Engineer: The target is a DUF3642 domain-containing protein from Companilactobacillus, possibly just one domain of it: MKIAVQLDSDRNILFVNDTSEDGAKSQVKLFSDKGWTLVESDPAFSIDQKYLWTVRESDGKLVHIATNLTPDEESQKSNTELTNLVIDQETDIEQIKQSITELTNNQLKNNTSEISDKQEETK

The starting nanobody, numbered sequentially along its chain, is: QVQLQESGGGLVQPGGSLRLSCAASGSGYIIYQAGWYRQDPGKGRELVALINDRGITLYAGSVKGRFTISRDNAKNTVYLEMSSLKPEDTAVYYCNAHLSNPRGSSPSFWGQGTQVTVSS

Co-folded model of the target and the binder:
């Protein structure tokens, strides 16, 4: 799963060696001062779309330039956003249920007072 | 089906020249990246030269100045011009190419190899 990529000074990918893991390791060993680095490949990576990708400086992972994230990380971020929205909705629903209970209890108290008041008036 | 056909290998004396060719068969694909690799028995394939779709090249230090990689996009063919050949250049030479297509897939292919022997 390891491949080698050559980065230019702007960190654009110029070449890829995906011939074998041993080939990629040899590439980096022999050309280490020419911008070659070993990376874990990504199933979504394709050399004809290499202009969309770079190697992240913090951990050396192959990432999309636009997000600085791997595709899996992009999906996880989207899933987390959806999960947080569901949690917020569940919280809102519980607050609505509590408010309905309070309104129902208040209506029962008010109805008891109104019945008592009406009985006094008609008496 | 895409196939890579290598040719141009053979026996040559030290100091001689050879031209290797790697032709991609199949319509609708463009060579996005191609290279020549060589292999000694019992070892892995080592890079000799690369060329990409913009014509940018890379050479192993042992061949720089003696070998030239080039491409002819109209023929979907990559060449390795080998000059000042040394006995150390003796190996099976393989072409590897990534072929671009409009759907964004760039599968790579290997040729079957061509023998280069540099000997008196």
């Amino acid at each position: 799963m390891k491949i080698a990529v050559q980065l230019d000074s702007d960190r654009n990918i110029l070449f890829v060696n995906d011939t074998s893991e041993d080939g990629a390791k040899s590439q980096v060993k022999l050309f280490s001062d020419k911008g070659w680095t070993l990376v874990e490949s990504d199933p979504a990576f394709s050399i004809d779309q290499k202009y969309l990708w770079t190697v992240r400086e913090s951990d050396g992972k192959l990432v999309h330039i636009a997000t600085n994230l791997t595709p899996d990380e992009e999906s996880q971020k989207s899933n987390t956003e959806l999960t947080n929205l569901v949690i917020d909705q569940e919280t809102d629903i519980e607050q609505i249920k509590q408010s309905i209970t309070e309104l129902t209890n208040n209506q029962l108290k008010n109805n008891t007072s109104e019945i008592s008041d009406k009985q006094e008036e008609t008496k | 089906q895409v196939q890579l056909q290598e040719s141009g290998g053979g026996l040559v004396q030290p100091g001689g020249s050879l031209r290797l060719s790697c032709a991609a068969s199949g319509s609708g694909y463009i060579i996005y990246q191609a290279g020549w690799y060589r292999q000694d028995p019992g070892k892995g394939r080592e890079l000799v030269a690369l060329i990409n779709d913009r014509g940018i090249t890379l050479y192993a230090g042992s061949v720089k100045g003696r070998f030239t990689i080039s491409r002819d996009n109209a023929k979907n063919t990559v060449y390795l011009e080998m000059s000042s050949l040394k006995p150390e250049d003796t190996a099976v030479y393989y072409c590897n190419a990534h072929l671009s297509n409009p759907r964004g897939s760039s599968p790579s292919f290997w040729g079957q190899g061509t023998q280069v022997t540099v000997s008196s």

Analyst: Every structure and binding outcome here is computed, and nothing has been measured.

Engineer: For binding to the target, is the G104S/S106R variant an upgrade or a downgrade?

Analyst: Neither; it is predicted to be a sideways move. In the binder's CDR3, Gly104 grazes target Ser46 and Asp48, while Ser106 hydrogen-bonds to both. Neither replacement keeps a lasting contact. Meanwhile, binder Ile56 picks up target Leu14 and binder Pro107 picks up target Asp18, which may compensate. The starting design remains the baseline.

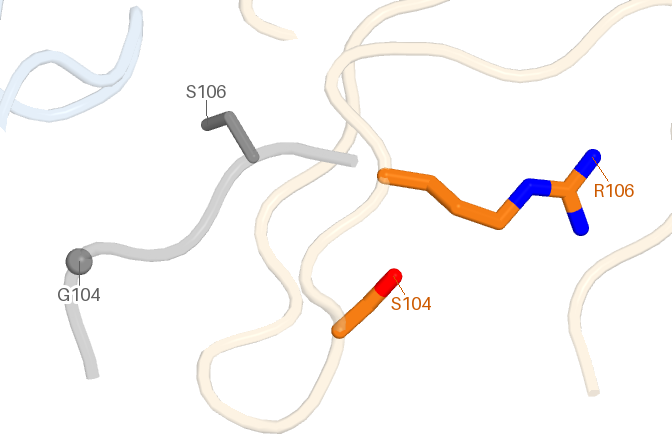
G104S/S106R with the old binder overlaid on the new pose, old side chains gray and new ones orange; target residues, blue in close-ups, are too distant to appear. In every panel, a dashed line is a polar contact in that particular model; the text goes by what most predictions agree on, which may be fewer bonds.

Engineer: I'm thinking about I51A for the binder. Worth it?

Analyst: Not for binding; no change is expected. Ile51 in CDR2 only brushes target Phe15, and alanine does the same, so the extra bulk seems to contribute little. The baseline stays.

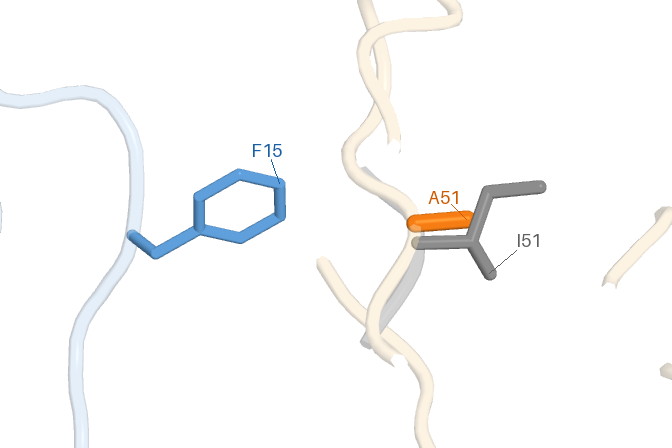
I51A beside target Phe15.

Engineer: If Q33V were the only difference from the baseline, would binding remain the same?

Analyst: No, it is predicted to fall sharply. Gln33 in CDR1 rests against target Phe15 and Ile47 and hydrogen-bonds to the backbone of Val16, on a target strand. With valine, no reliable pose emerges. It is shorter and lacks the amide, so lost reach and hydrogen bonding are likely causes. Gln33 stays.

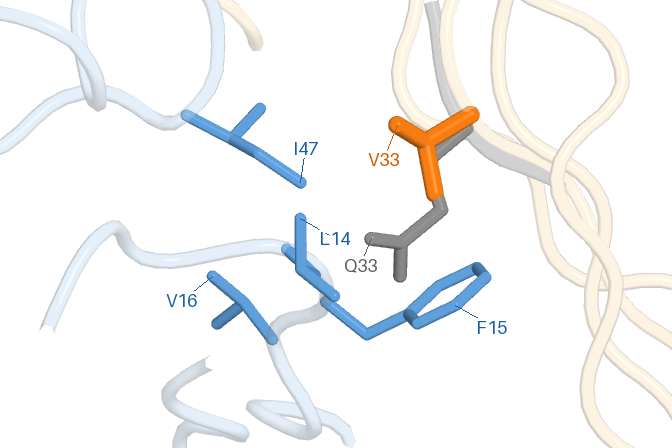
Q33V overlaid on the earlier pose, with target Leu14, Phe15, Val16 and Ile47.

Engineer: Is N101D/P107A an upgrade or a downgrade?

Analyst: Neither, according to the prediction. These CDR3 positions have no persistent target contact before or after, which may be why an added charge and a lost proline ring pass unnoticed. Neither substitution is kept.

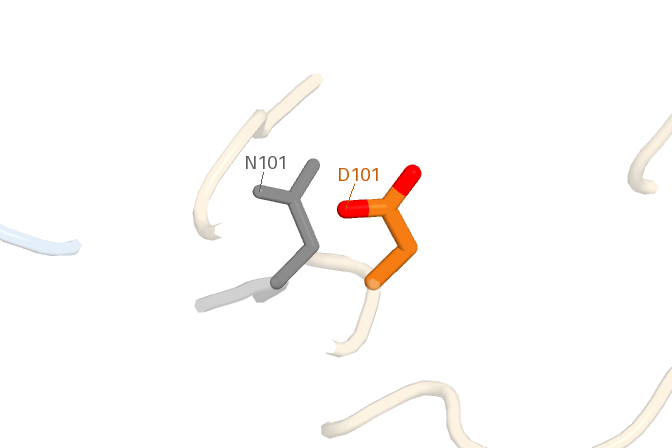
N101D, with no target residue near enough to draw.

Engineer: Would L58M/P107G be worth making?

Analyst: Probably, yes; a gain in binding is predicted. Leu58 in CDR2 lies against target Phe15 and Trp36. Methionine keeps both and also reaches Phe31 on a target helix, and its flexible, sulfur-containing chain generally suits aromatic clusters. Position 107 stays clear of the target, though glycine could loosen CDR3. The credit can't be divided, and the pair becomes the baseline.

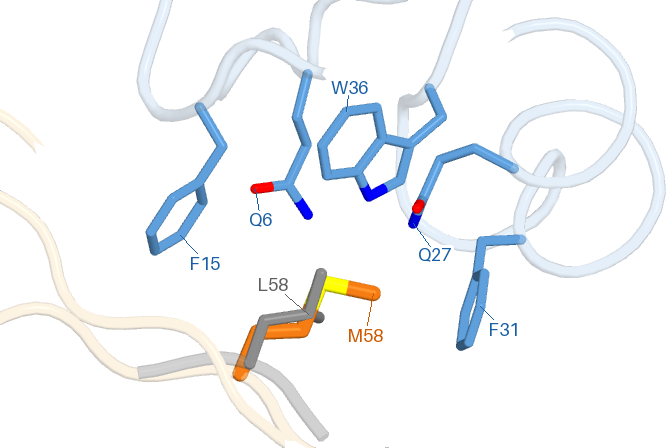
L58M with target Gln6, Phe15, Gln27, Phe31 and Trp36.

Engineer: With I51L/N52L, would binding remain the same?

Analyst: No, a large decrease is predicted. In CDR2, Ile51 is marginal to the interface, but Asn52 hydrogen-bonds to the backbone of target Leu14 and sits against Phe15. The variant has no dependable pose. Leucine's side chain can't make that bond, so I suspect N52L, although it isn't tested alone. The baseline holds.

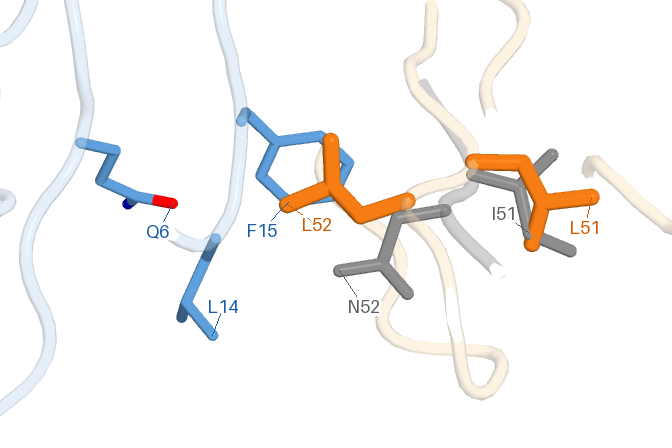
I51L/N52L overlaid on the earlier pose, with target Gln6, Leu14 and Phe15.

Engineer: Which way does L50Y/D53S go, up or down?

Analyst: It is a steep predicted downgrade. Both positions are in CDR2, where binder Leu50 nestles against target Phe15 and Trp36, and binder Asp53 forms a salt bridge with target Lys50. The variant finds no convincing placement. Tyrosine may crowd the aromatic patch, and serine removes the charge; either could be responsible. Both are dropped.

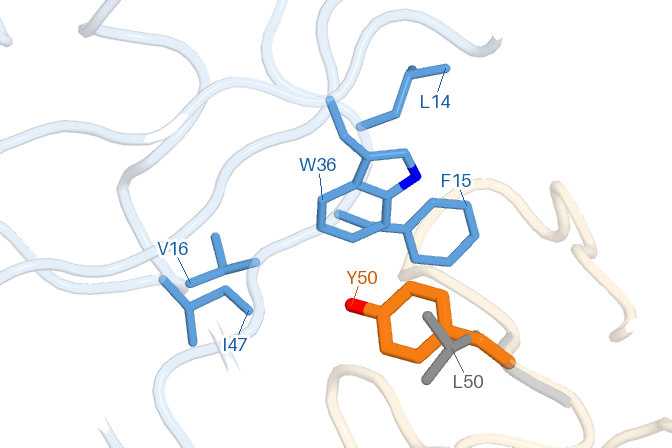
L50Y overlaid on the earlier pose, with target Leu14, Phe15, Val16, Trp36 and Ile47.

Engineer: What about I51V? Is that worthwhile?

Analyst: Not for binding, which is expected to hold level. Valine skims target Phe15 just as isoleucine does. Binder framework residue Leu47 gains contact with target Gln27, without evident benefit. As with alanine, a smaller side chain seems tolerated here, and the baseline is unchanged.

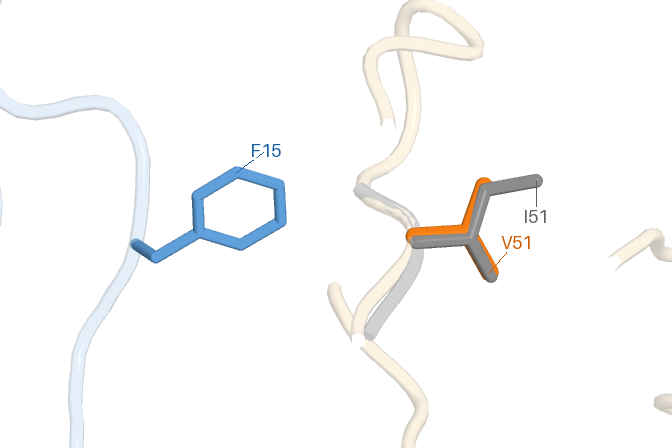
I51V beside target Phe15.

Engineer: If D53Y were the only change, would binding stay put?

Analyst: No, it is predicted to drop heavily. Uncharged tyrosine can't reproduce the salt bridge from binder Asp53 to target Lys50, and the complex has no trustworthy pose. Either the missing charge or the bulky ring could explain that. Asp53 stays.

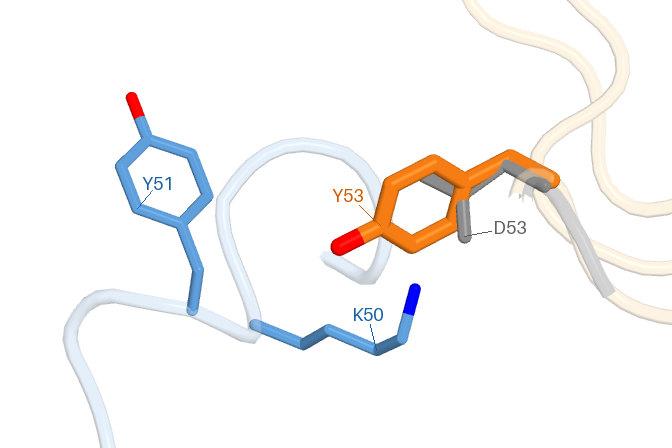
D53Y overlaid on the earlier pose, with target Lys50 and Tyr51.

Engineer: Is going back with M58L an upgrade or a downgrade?

Analyst: Neither; the prediction is about level. Methionine touches target Phe15, Phe31 and Trp36, whereas leucine here keeps the phenylalanines and loses the tryptophan. Either hydrophobic side chain seems adequate, so the earlier gain can't be assigned to Met58 alone. The baseline retains methionine.

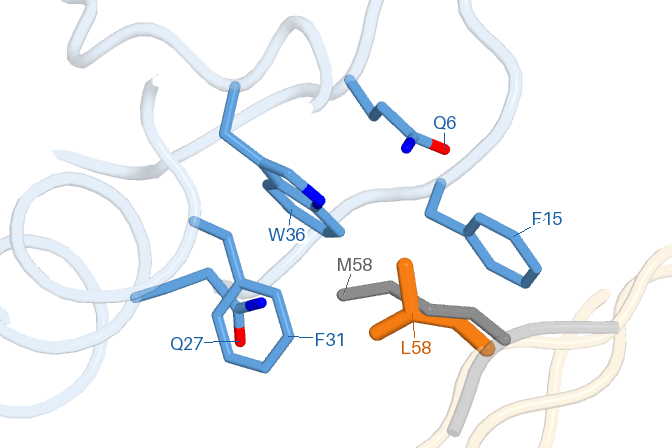
M58L with target Gln6, Phe15, Gln27, Phe31 and Trp36.

Engineer: I'm considering G55S/H98M. Worth it?

Analyst: Probably, yes; binding is predicted to improve. Position 55 in CDR2 makes no stable target contact either way. In CDR3, His98 hydrogen-bonds to target Asp18 and leans on Ile47. Methionine gives up the bond but lies against both Val16 and Ile47, a good match for a nonpolar chain. Binder Ser108 now hydrogen-bonds to target Asp18, while binder Gln33 loses contact with Ile47. Both substitutions enter the baseline, their separate effects unresolved.

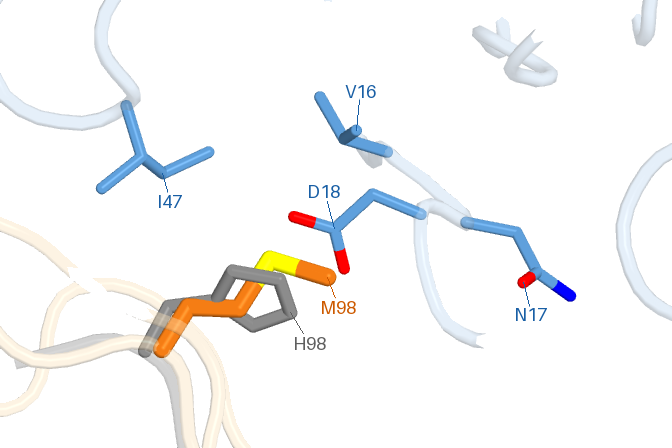
H98M with target Val16, Asn17, Asp18 and Ile47.

Engineer: Would M58L/M98H leave binding as it is?

Analyst: No, it is predicted to decrease. Binder Leu58 loses target Phe31, and His98 trades packing on target Val16 for its old bond to Asp18. Binder Gln33 regains target Ile47, but binder Tyr32 loses it, and Ser108 lets go of Asp18. Since M58L alone was neutral in an earlier baseline, losing Met98 is the likelier cause. Both methionines stay.

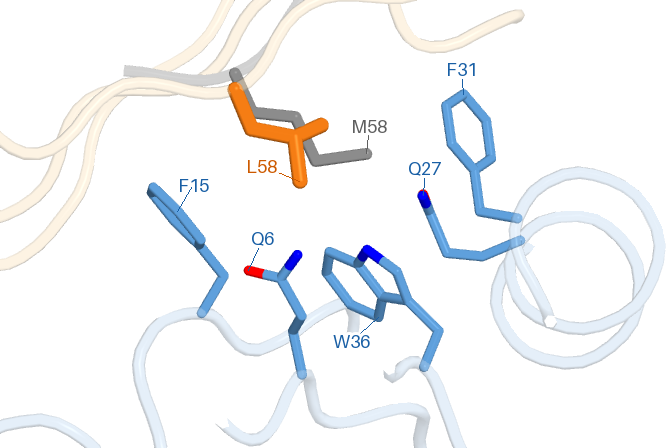
M58L in the M58L/M98H variant, with target Gln6, Phe15, Gln27, Phe31 and Trp36.

Engineer: Is Y32G a step up or a step down?

Analyst: A big step down, as predicted. Tyr32 in CDR1 covers Ile47 and Asp48 on a target loop, and with glycine no credible pose is found. Removing the ring takes away that packing surface and may also make CDR1 floppier. Tyr32 is retained.

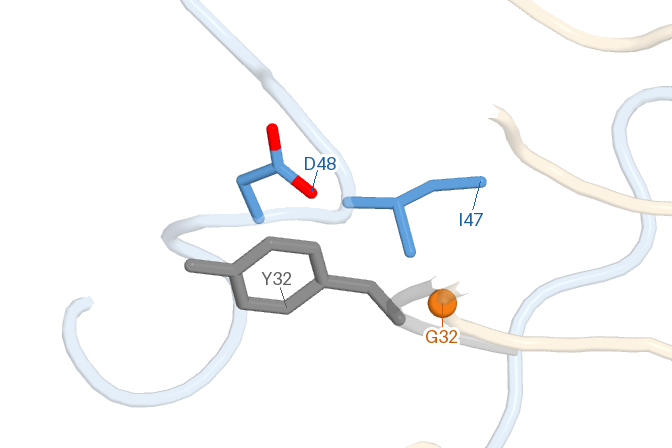
Y32G with target Ile47 and Asp48.

Engineer: Is D53Q worth a try?

Analyst: Probably not; binding is predicted to fall a long way. Glutamine is polar but neutral, and it scarcely meets target Lys50, where binder Asp53 makes a salt bridge. Serine, in a paired change, and tyrosine also fared badly here, so the missing negative charge is the simplest shared explanation. The baseline keeps aspartate.

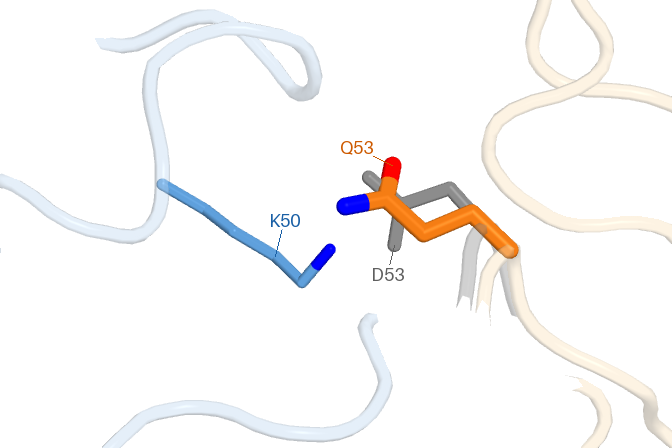
D53Q beside target Lys50.

Engineer: If S100A were the only difference, would binding be the same?

Analyst: No, it is predicted to increase. Ser100 in CDR3 touches and hydrogen-bonds to target Asp48. Alanine keeps only the packing, and binder framework residue Tyr37 gains contact with target Thr19. The hydrogen bond may not repay the cost of stripping water from the hydroxyl, though the contacts don't settle this. S100A joins the baseline.

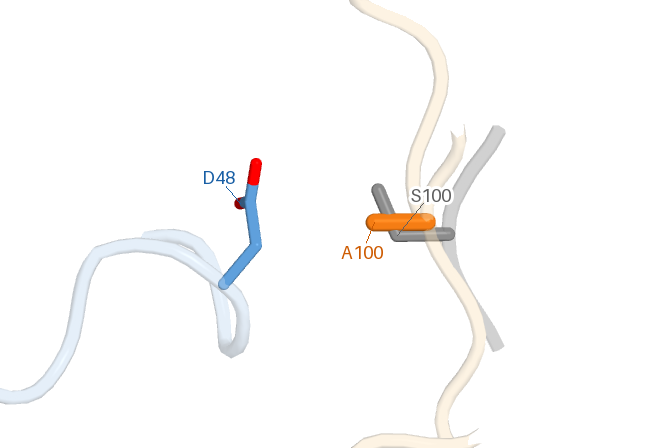
S100A beside target Asp48.

Engineer: Does N96F come out as an upgrade or a downgrade?

Analyst: A predicted upgrade. Asn96, at the base of CDR3, hardly reaches target Thr19, whereas phenylalanine settles against both Asp18 and Thr19. The larger ring plausibly fills spare room beside this target loop, since even polar residues offer carbon surfaces to pack against. N96F is carried forward.

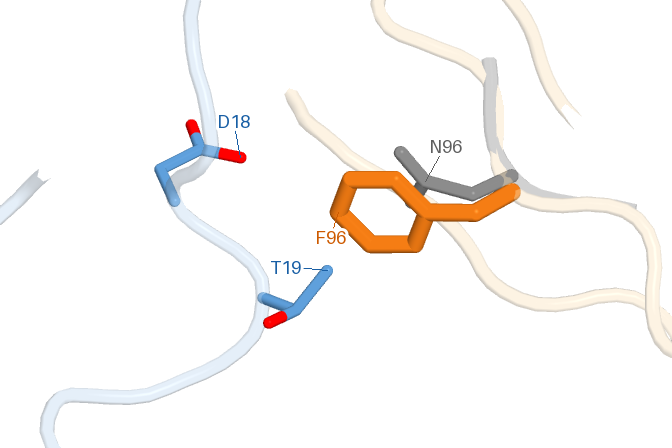
N96F with target Asp18 and Thr19.

Engineer: And Y32L/L50F, is that worth it?

Analyst: Probably not; a large loss of binding is predicted. Binder Leu32 still meets target Ile47 and Asp48, and binder Phe50 still meets Phe15 and Trp36. Binder Tyr37 and Ser106 gain hydrogen bonds to target Asn17 and Ser46 respectively, while binder Phe96 loses Asp18. These contacts don't explain so large a drop. A poorer fit at either position is possible, and the baseline stands.

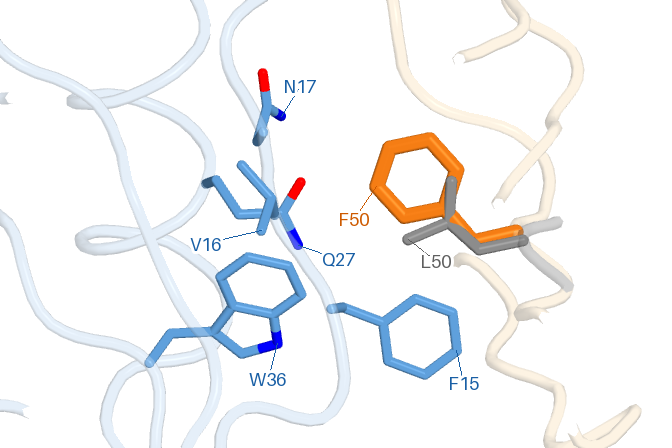
L50F with target Phe15, Val16, Asn17, Gln27 and Trp36.

Engineer: Which design is best overall?

Analyst: The one carrying G55S/L58M/N96F/H98M/S100A/P107G. It is predicted to bind far better than the starting design, with a confidently modelled interface: QVQLQESGGGLVQPGGSLRLSCAASGSGYIIYQAGWYRQDPGKGRELVALINDRSITMYAGSVKGRFTISRDNAKNTVYLEMSSLKPEDTAVYYCFAMLANPRGSSGSFWGQGTQVTVSS

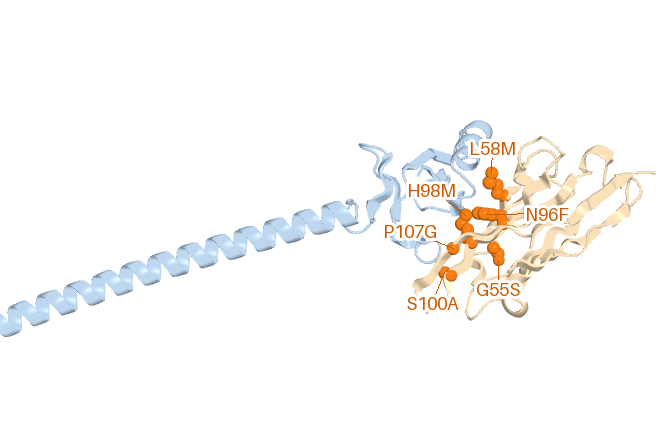
The final complex, with the target pale blue, the binder pale orange and side chains that differ from the start shown as orange spheres.

Engineer: So what does this target want from a binder?

Analyst: The predictions favor hydrophobic cover for its aromatic patch of Phe15, Phe31 and Trp36, supplied by binder Leu47, Leu50, Ile56 and methionine or leucine at 58. Around that, they favor specific polar partners: binder Gln33 and Asn52 for the backbone of target Val16 and Leu14, and a negatively charged Asp53 for target Lys50.

Toward the target's loops, they favor close packing: binder Tyr32 over Ile47 and Asp48, Met98 against Val16, Asp18 and Ile47, a small Ala100 beside Asp48, and an aromatic Phe96 against Asp18 and Thr19. Binder Tyr37 and Trp110 also rest on target Thr19, and binder Ser108 gives target Asp18 a hydrogen bond.

They argue against neutralizing binder position 53, putting valine at 33 or stripping the side chain from 32. Leucine at 52 and aromatic rings at 50 also look risky, though those appear only in paired substitutions. Smaller residues at 51 and the changes tried at 101, 104 and 106 are tolerated, but bring no predicted gain.